# Fitting an antibody to a helix-turn-helix domain

How can antibody loops grip a small helical surface where hydrocarbon side chains lie beside histidines, an asparagine and charged groups? Covering nonpolar atoms is generally favorable, but polar groups that lose their water need new partners, and every side chain needs room. The target posing this problem is an HTH cro/C1-type domain-containing protein, and the binder is an antibody Fv.

Target sequence: MKLQNRVREFRAKHRLSQGDLGKAIGSSRQTISLIERGDYAPSIVLSLKIAHIFNVPVEEIFTLVEGEEDDEE

Starting design: VH: QVQLVQSGAEVKKPGSSVKVSCRASGGTFKWARFSWVRQAPGQGLEWMGGILPIVGLTHYAQKFQGRVTITADASTSTAYMELSSLRSEDTAVYYCARENLGFVKIPSKDDEDKDYWGQGTLVTVSS VL: AIRMTQSPSSVSASVGDRVTITCRASQSVSSYLAWYQQKPGKAPKLLIYSASTLESGVPSRFSGSGSGTDFTLTISSLQPEDFATYYCQQYRTYPWTFGPGTKVDIK

All structures and effects on binding here are computed, not measured. Binder residues carry H: for the heavy chain or L: for the light chain, numbered sequentially along each. Unprefixed residues belong to the target, so H52 is a target histidine and H:L52 a heavy-chain leucine. Each mutant is made from and compared with the parent sequence, the best design up to that point.

## H:F103A

Q: H:F103, in CDR-H3, lies against the target loop residues N55, V56 and P57. What does H:F103A do to the strength of the complex?

A: It is predicted to weaken it. Alanine still reaches V56 and P57 but not N55, and H:I106 leaves H52. New contacts elsewhere, including hydrogen bonds from H:H59 to H14 and L:Y32 to E60, apparently cannot replace the broad ring.

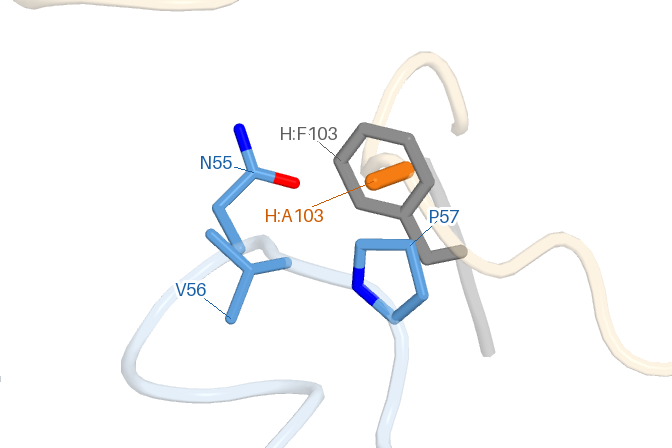
H:F103A beside N55, V56 and P57, with the old side chain in gray, the new one in orange and the target's residues in blue. In every panel, a dashed line is a polar contact in that particular model; the text counts only contacts that most of the models share.

## H:T28N

Q: H:T28, in CDR-H1, has no lasting contact with the target. Would H:T28N make the binder better?

A: Probably, yes: predicted binding improves, and this mutant becomes the parent sequence. Asparagine makes no lasting contact either, so the contacts leave the gain unexplained.

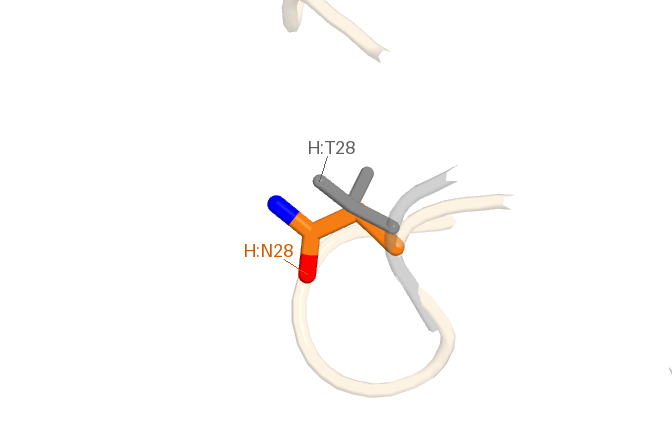
H:T28N, with no target residue close enough to show.

## H:V55W

Q: H:V55, in CDR-H2, rests on the helix residue I53. What's the likely effect of H:V55W?

A: Likely a large loss in binding. The mutant has no reliably modelled placement on the target. Both side chains are hydrophobic, so the indole may simply be too big for the space valine fills.

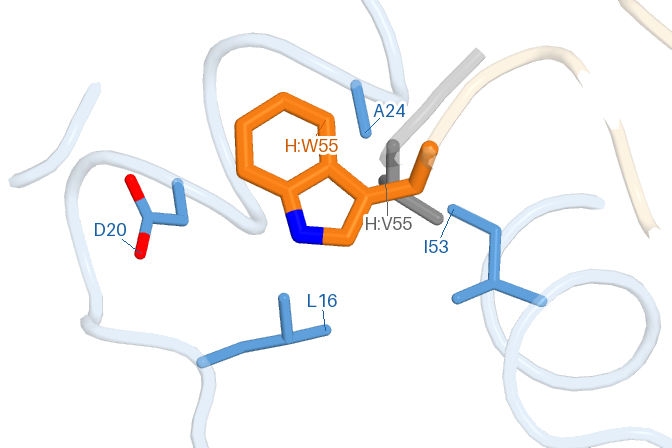
H:V55W near L16, D20, A24 and I53.

## H:L57Y

Q: H:L57, also in CDR-H2, leans on H14. With H:L57Y, is binding tightened or loosened?

A: Loosened, going by the prediction. Tyrosine keeps the H14 contact and gains no new partner. A compact aliphatic group may fit better here than a rigid ring with a hydroxyl to satisfy.

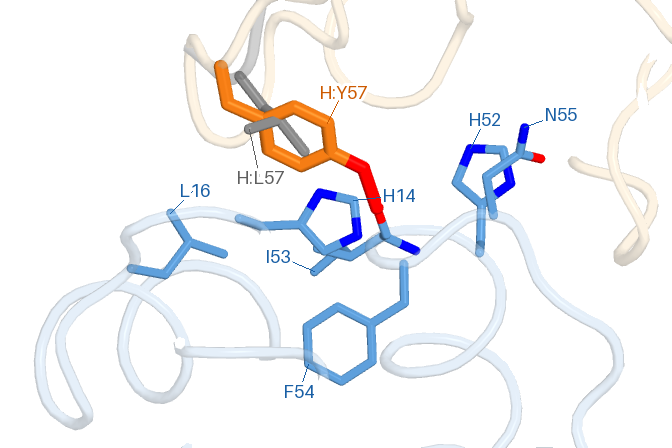
H:L57Y with nearby target residues, including H14, L16 and I53.

## H:R33T + H:F103Y + H:I106L

Q: H:R33, in CDR-H1, hydrogen-bonds to the H52 backbone and lies against N55. H:F103 covers N55 through P57, and H:I106, in CDR-H3, touches H52. Is H:R33T + H:F103Y + H:I106L a good or bad idea for binding?

A: Bad, as modelled: binding drops sharply and no dependable bound arrangement emerges. Threonine is probably too short to do arginine's job, but the three changes cannot be judged separately.

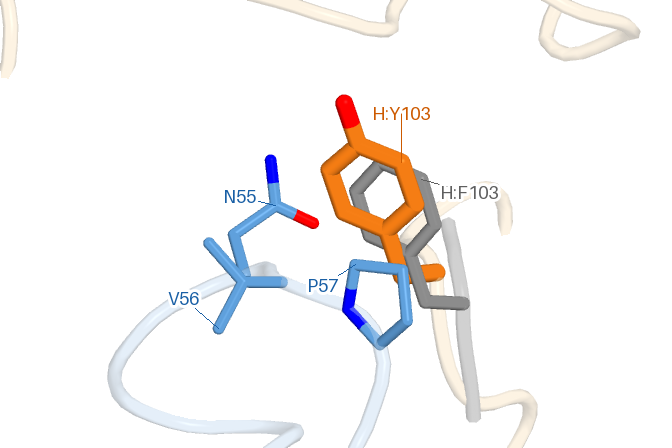
H:F103Y, one of this mutant's changes, beside N55, V56 and P57.

## H:L52W

Q: H:L52, in CDR-H2, sits against H52 and I53. What does H:L52W do to the strength of the complex?

A: It is predicted to weaken it greatly, leaving the binder's position uncertain. Leucine seems to fit closely against this helix, and a fused ring could push the surfaces apart.

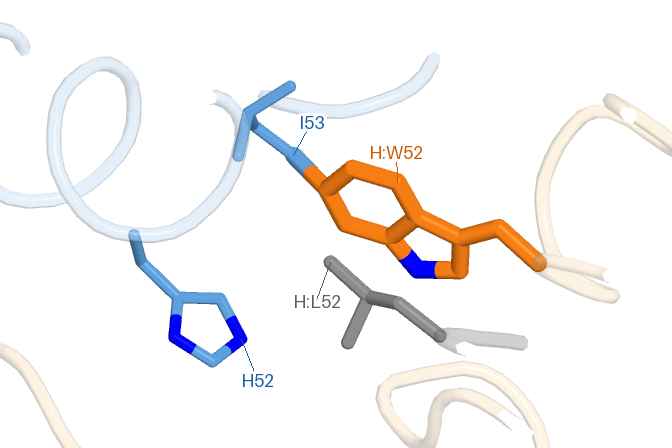
H:L52W beside H52 and I53.

## H:V55W + H:F103L + L:Y94L

Q: H:V55 touches I53, H:F103 covers N55 through P57, and L:Y94, in CDR-L3, rests on N55. Would H:V55W + H:F103L + L:Y94L make the binder better?

A: Probably not; it looks far worse, with no convincing model of the complex. H:V55W alone gives a similar result and could account for this one, so little can be learned about either leucine.

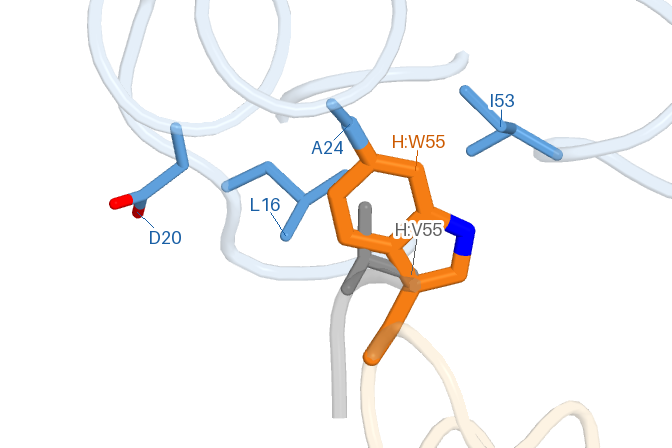
H:V55W, one of this mutant's changes, near L16, D20, A24 and I53.

## H:G102Y

Q: H:G102, in CDR-H3, only grazes N55. What's the likely effect of H:G102Y?

A: Likely no real change, and the parent sequence stays. Tyrosine finds no stable partner on the target, which suggests its ring points away. Elsewhere H:V55 meets A24, H:L57 meets L16 and H:H59 hydrogen-bonds to H14, without a predicted benefit.

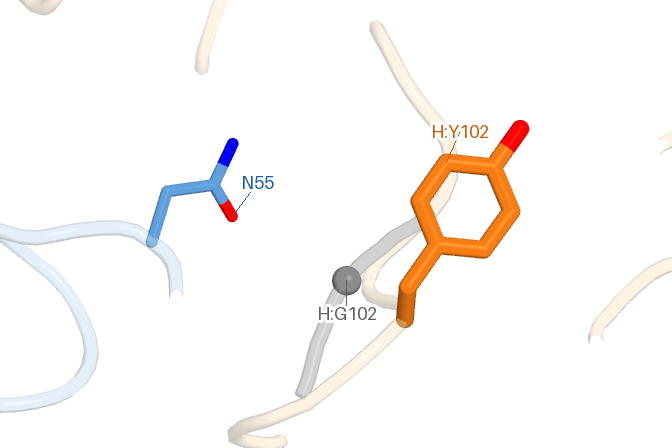
H:G102Y near N55.

## H:R33Q

Q: H:R33 bonds to the backbone of H52 and lies along N55. With H:R33Q, is binding tightened or loosened?

A: Loosened, according to the model. Glutamine holds neither contact. It can donate hydrogen bonds, but it is shorter and uncharged, and probably cannot engage the backbone carbonyl as arginine does.

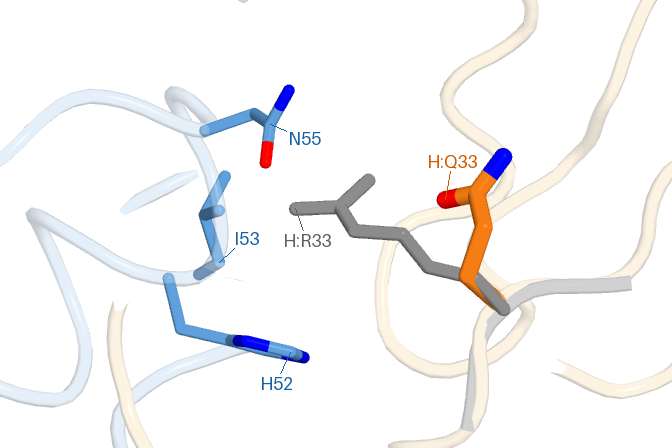
H:R33Q near H52, I53 and N55.

## H:I54E

Q: H:I54, in CDR-H2, covers the helix residue A24. Is H:I54E a good or bad idea for binding?

A: Bad, by this prediction; binding drops. Glutamate still touches A24 but forms no salt bridge with nearby K23, and H:V55 loses I53. Placing a carboxylate against alanine's methyl group probably sheds water with nothing in return.

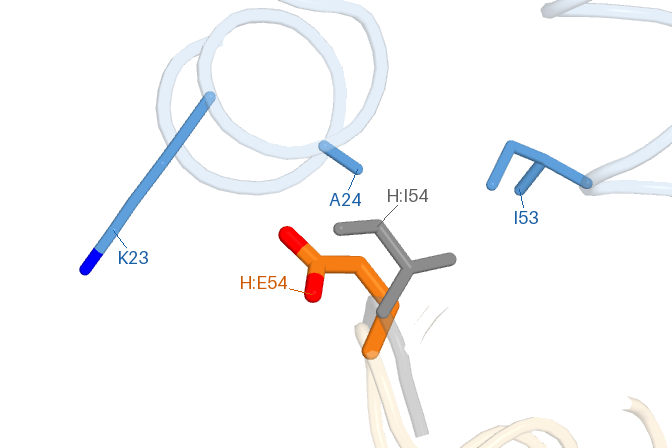
H:I54E near K23, A24 and I53.

## H:F103H

Q: H:F103 spreads its nonpolar ring over N55, V56 and P57. What does H:F103H do to the strength of the complex?

A: It is predicted to weaken it. Histidine keeps those neighbors and even adds hydrogen bonding with N55. Taken with the alanine mutant, this suggests that a broad hydrophobic face matters more here than polar bonds, which partly just replace bonds to water.

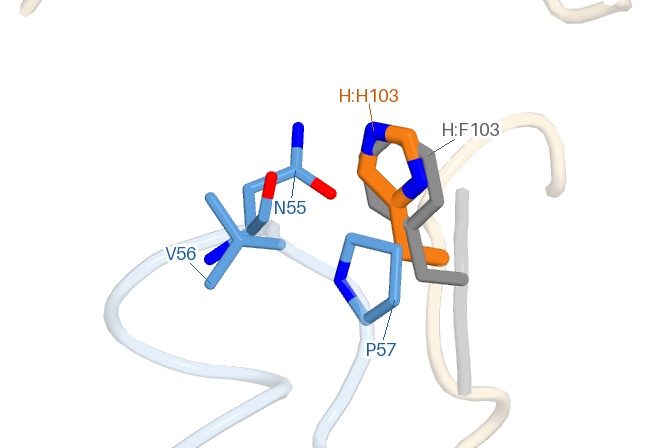
H:F103H beside N55, V56 and P57.

## H:W31Q

Q: H:W31, in CDR-H1, contacts A24, I25, K49, H52 and I53, and its backbone hydrogen-bonds to H52. Would H:W31Q make the binder better?

A: Probably not; it looks worse. Glutamine merely brushes A24 and H52, and H:V55 slips off I53, though L:R92 gains P57. A narrow polar side chain seems unable to span the two helices as the indole does.

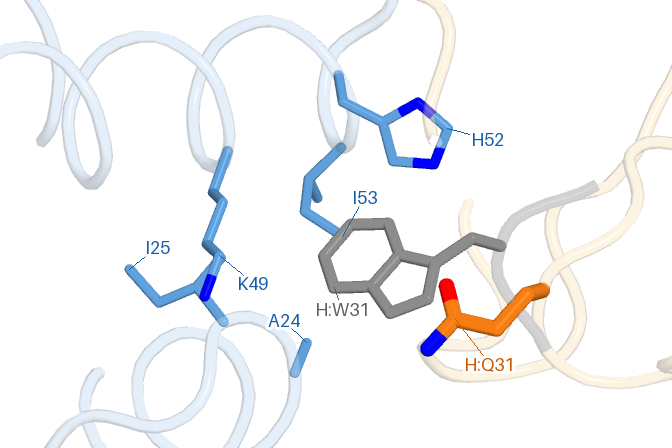
H:W31Q near A24, I25, K49, H52 and I53.

## H:L57I + H:E99V + L:E55Q

Q: H:L57 touches H14, while H:E99 in CDR-H3 and L:E55 in CDR-L2 have no lasting target contact. What's the likely effect of H:L57I + H:E99V + L:E55Q?

A: Likely a gain in binding, and all three changes enter the parent sequence. Isoleucine keeps H14, and H:R33 adds a hydrogen bond to N55. Removing two negative charges might suit this acidic target, or isoleucine might fit better, but no single change can be credited.

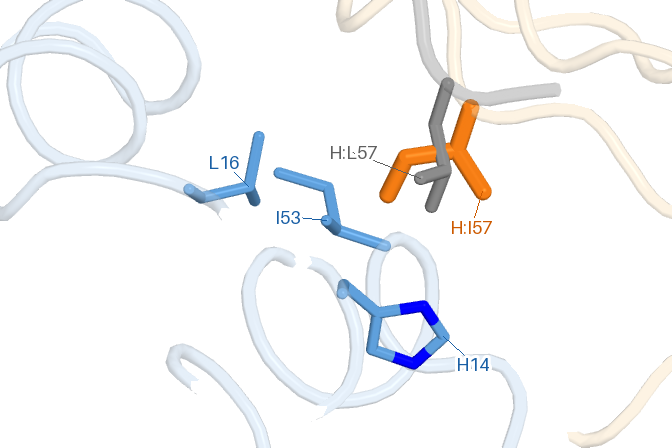
H:L57I, one of this mutant's changes, near H14, L16 and I53.

## H:R33H

Q: H:R33 now hydrogen-bonds to both N55 and the H52 backbone, and still lies against N55. With H:R33H, is binding tightened or loosened?

A: Greatly loosened, in the prediction. Histidine keeps the backbone bond and touches N55 but no longer hydrogen-bonds to it. H:L52 also loses H52, while L:Y32 gains P57. As with glutamine, arginine's reach and multiple donors seem hard to replace, though the contacts only partly explain so large a loss.

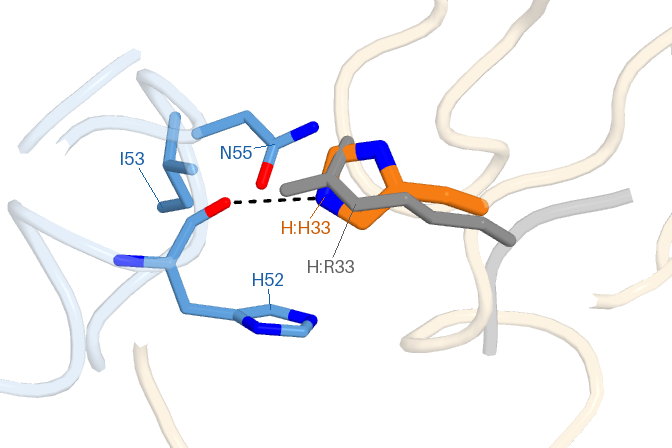
H:R33H near H52, I53 and N55.

## H:P107I

Q: H:P107, in CDR-H3, makes no lasting contact with the target. Is H:P107I a good or bad idea for binding?

A: Good, as modelled: predicted affinity rises, and the mutant becomes the parent sequence. Isoleucine also stays off the target, and L:Y94 loses a hydrogen bond to N55, so the contacts do not explain the gain. Releasing proline's backbone constraint may let the loop settle differently.

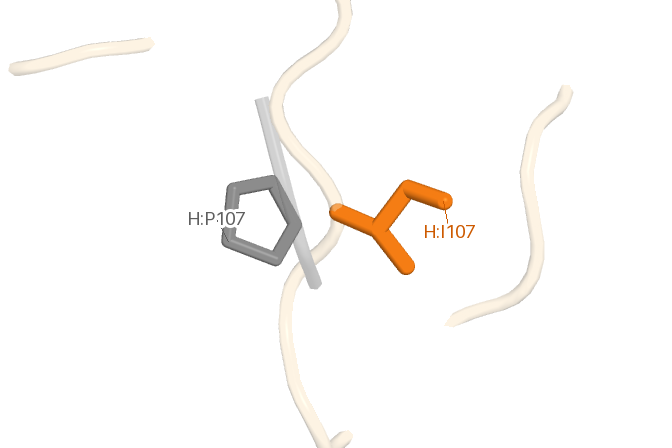
H:P107I, with no target residue close enough to show.

## The resulting design

The best design carries H:T28N + H:L57I + H:E99V + H:P107I + L:E55Q. Its interface is modelled with confidence, and its predicted binding is far better than that of the starting design.

Final sequence: VH: QVQLVQSGAEVKKPGSSVKVSCRASGGNFKWARFSWVRQAPGQGLEWMGGILPIVGITHYAQKFQGRVTITADASTSTAYMELSSLRSEDTAVYYCARVNLGFVKIISKDDEDKDYWGQGTLVTVSS VL: AIRMTQSPSSVSASVGDRVTITCRASQSVSSYLAWYQQKPGKAPKLLIYSASTLQSGVPSRFSGSGSGTDFTLTISSLQPEDFATYYCQQYRTYPWTFGPGTKVDIK

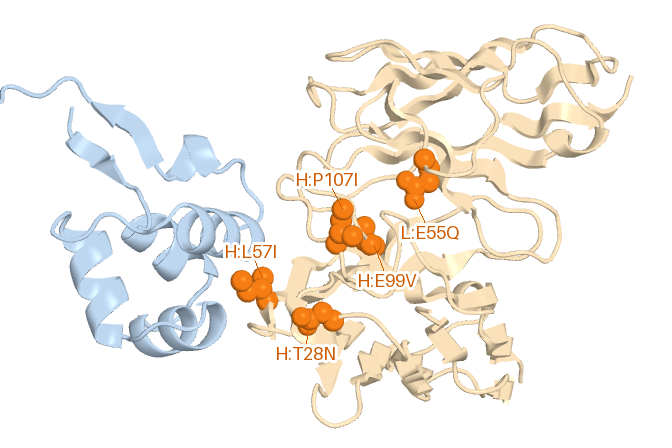
The whole final complex, with the target in pale blue, the binder in pale orange and the side chains that differ from the start as orange spheres.

## What this target wants

The predictions favor hydrophobic cover around H52 and I53, with the large indole of H:W31 lying across them and K49. Beside it, compact aliphatic side chains suit CDR-H2: H:L52 on H52 and I53, H:I54 on A24, H:V55 on L16 and I53, and H:I57 on H14 and L16. The loop from N55 to P57 is best served by the nonpolar ring of H:F103.

The favored polar anchor is H:R33, a long donor that reaches both N55 and the H52 backbone. H:V104 on L48, A51 and H52, H:I106 on H52, L:Y94 on N55 and the salt bridge from L:R92 to E60 complete the modelled interface, though none is tested alone.

The predictions argue against bulky aromatics at H:52, H:55 and H:57, a carboxylate at H:54, smaller or more polar replacements for H:W31 and H:F103, and shorter substitutes for H:R33. They favor keeping the main contacts intact and exploring the loop positions around them, since every improved mutant includes a change at a residue with no lasting target contact.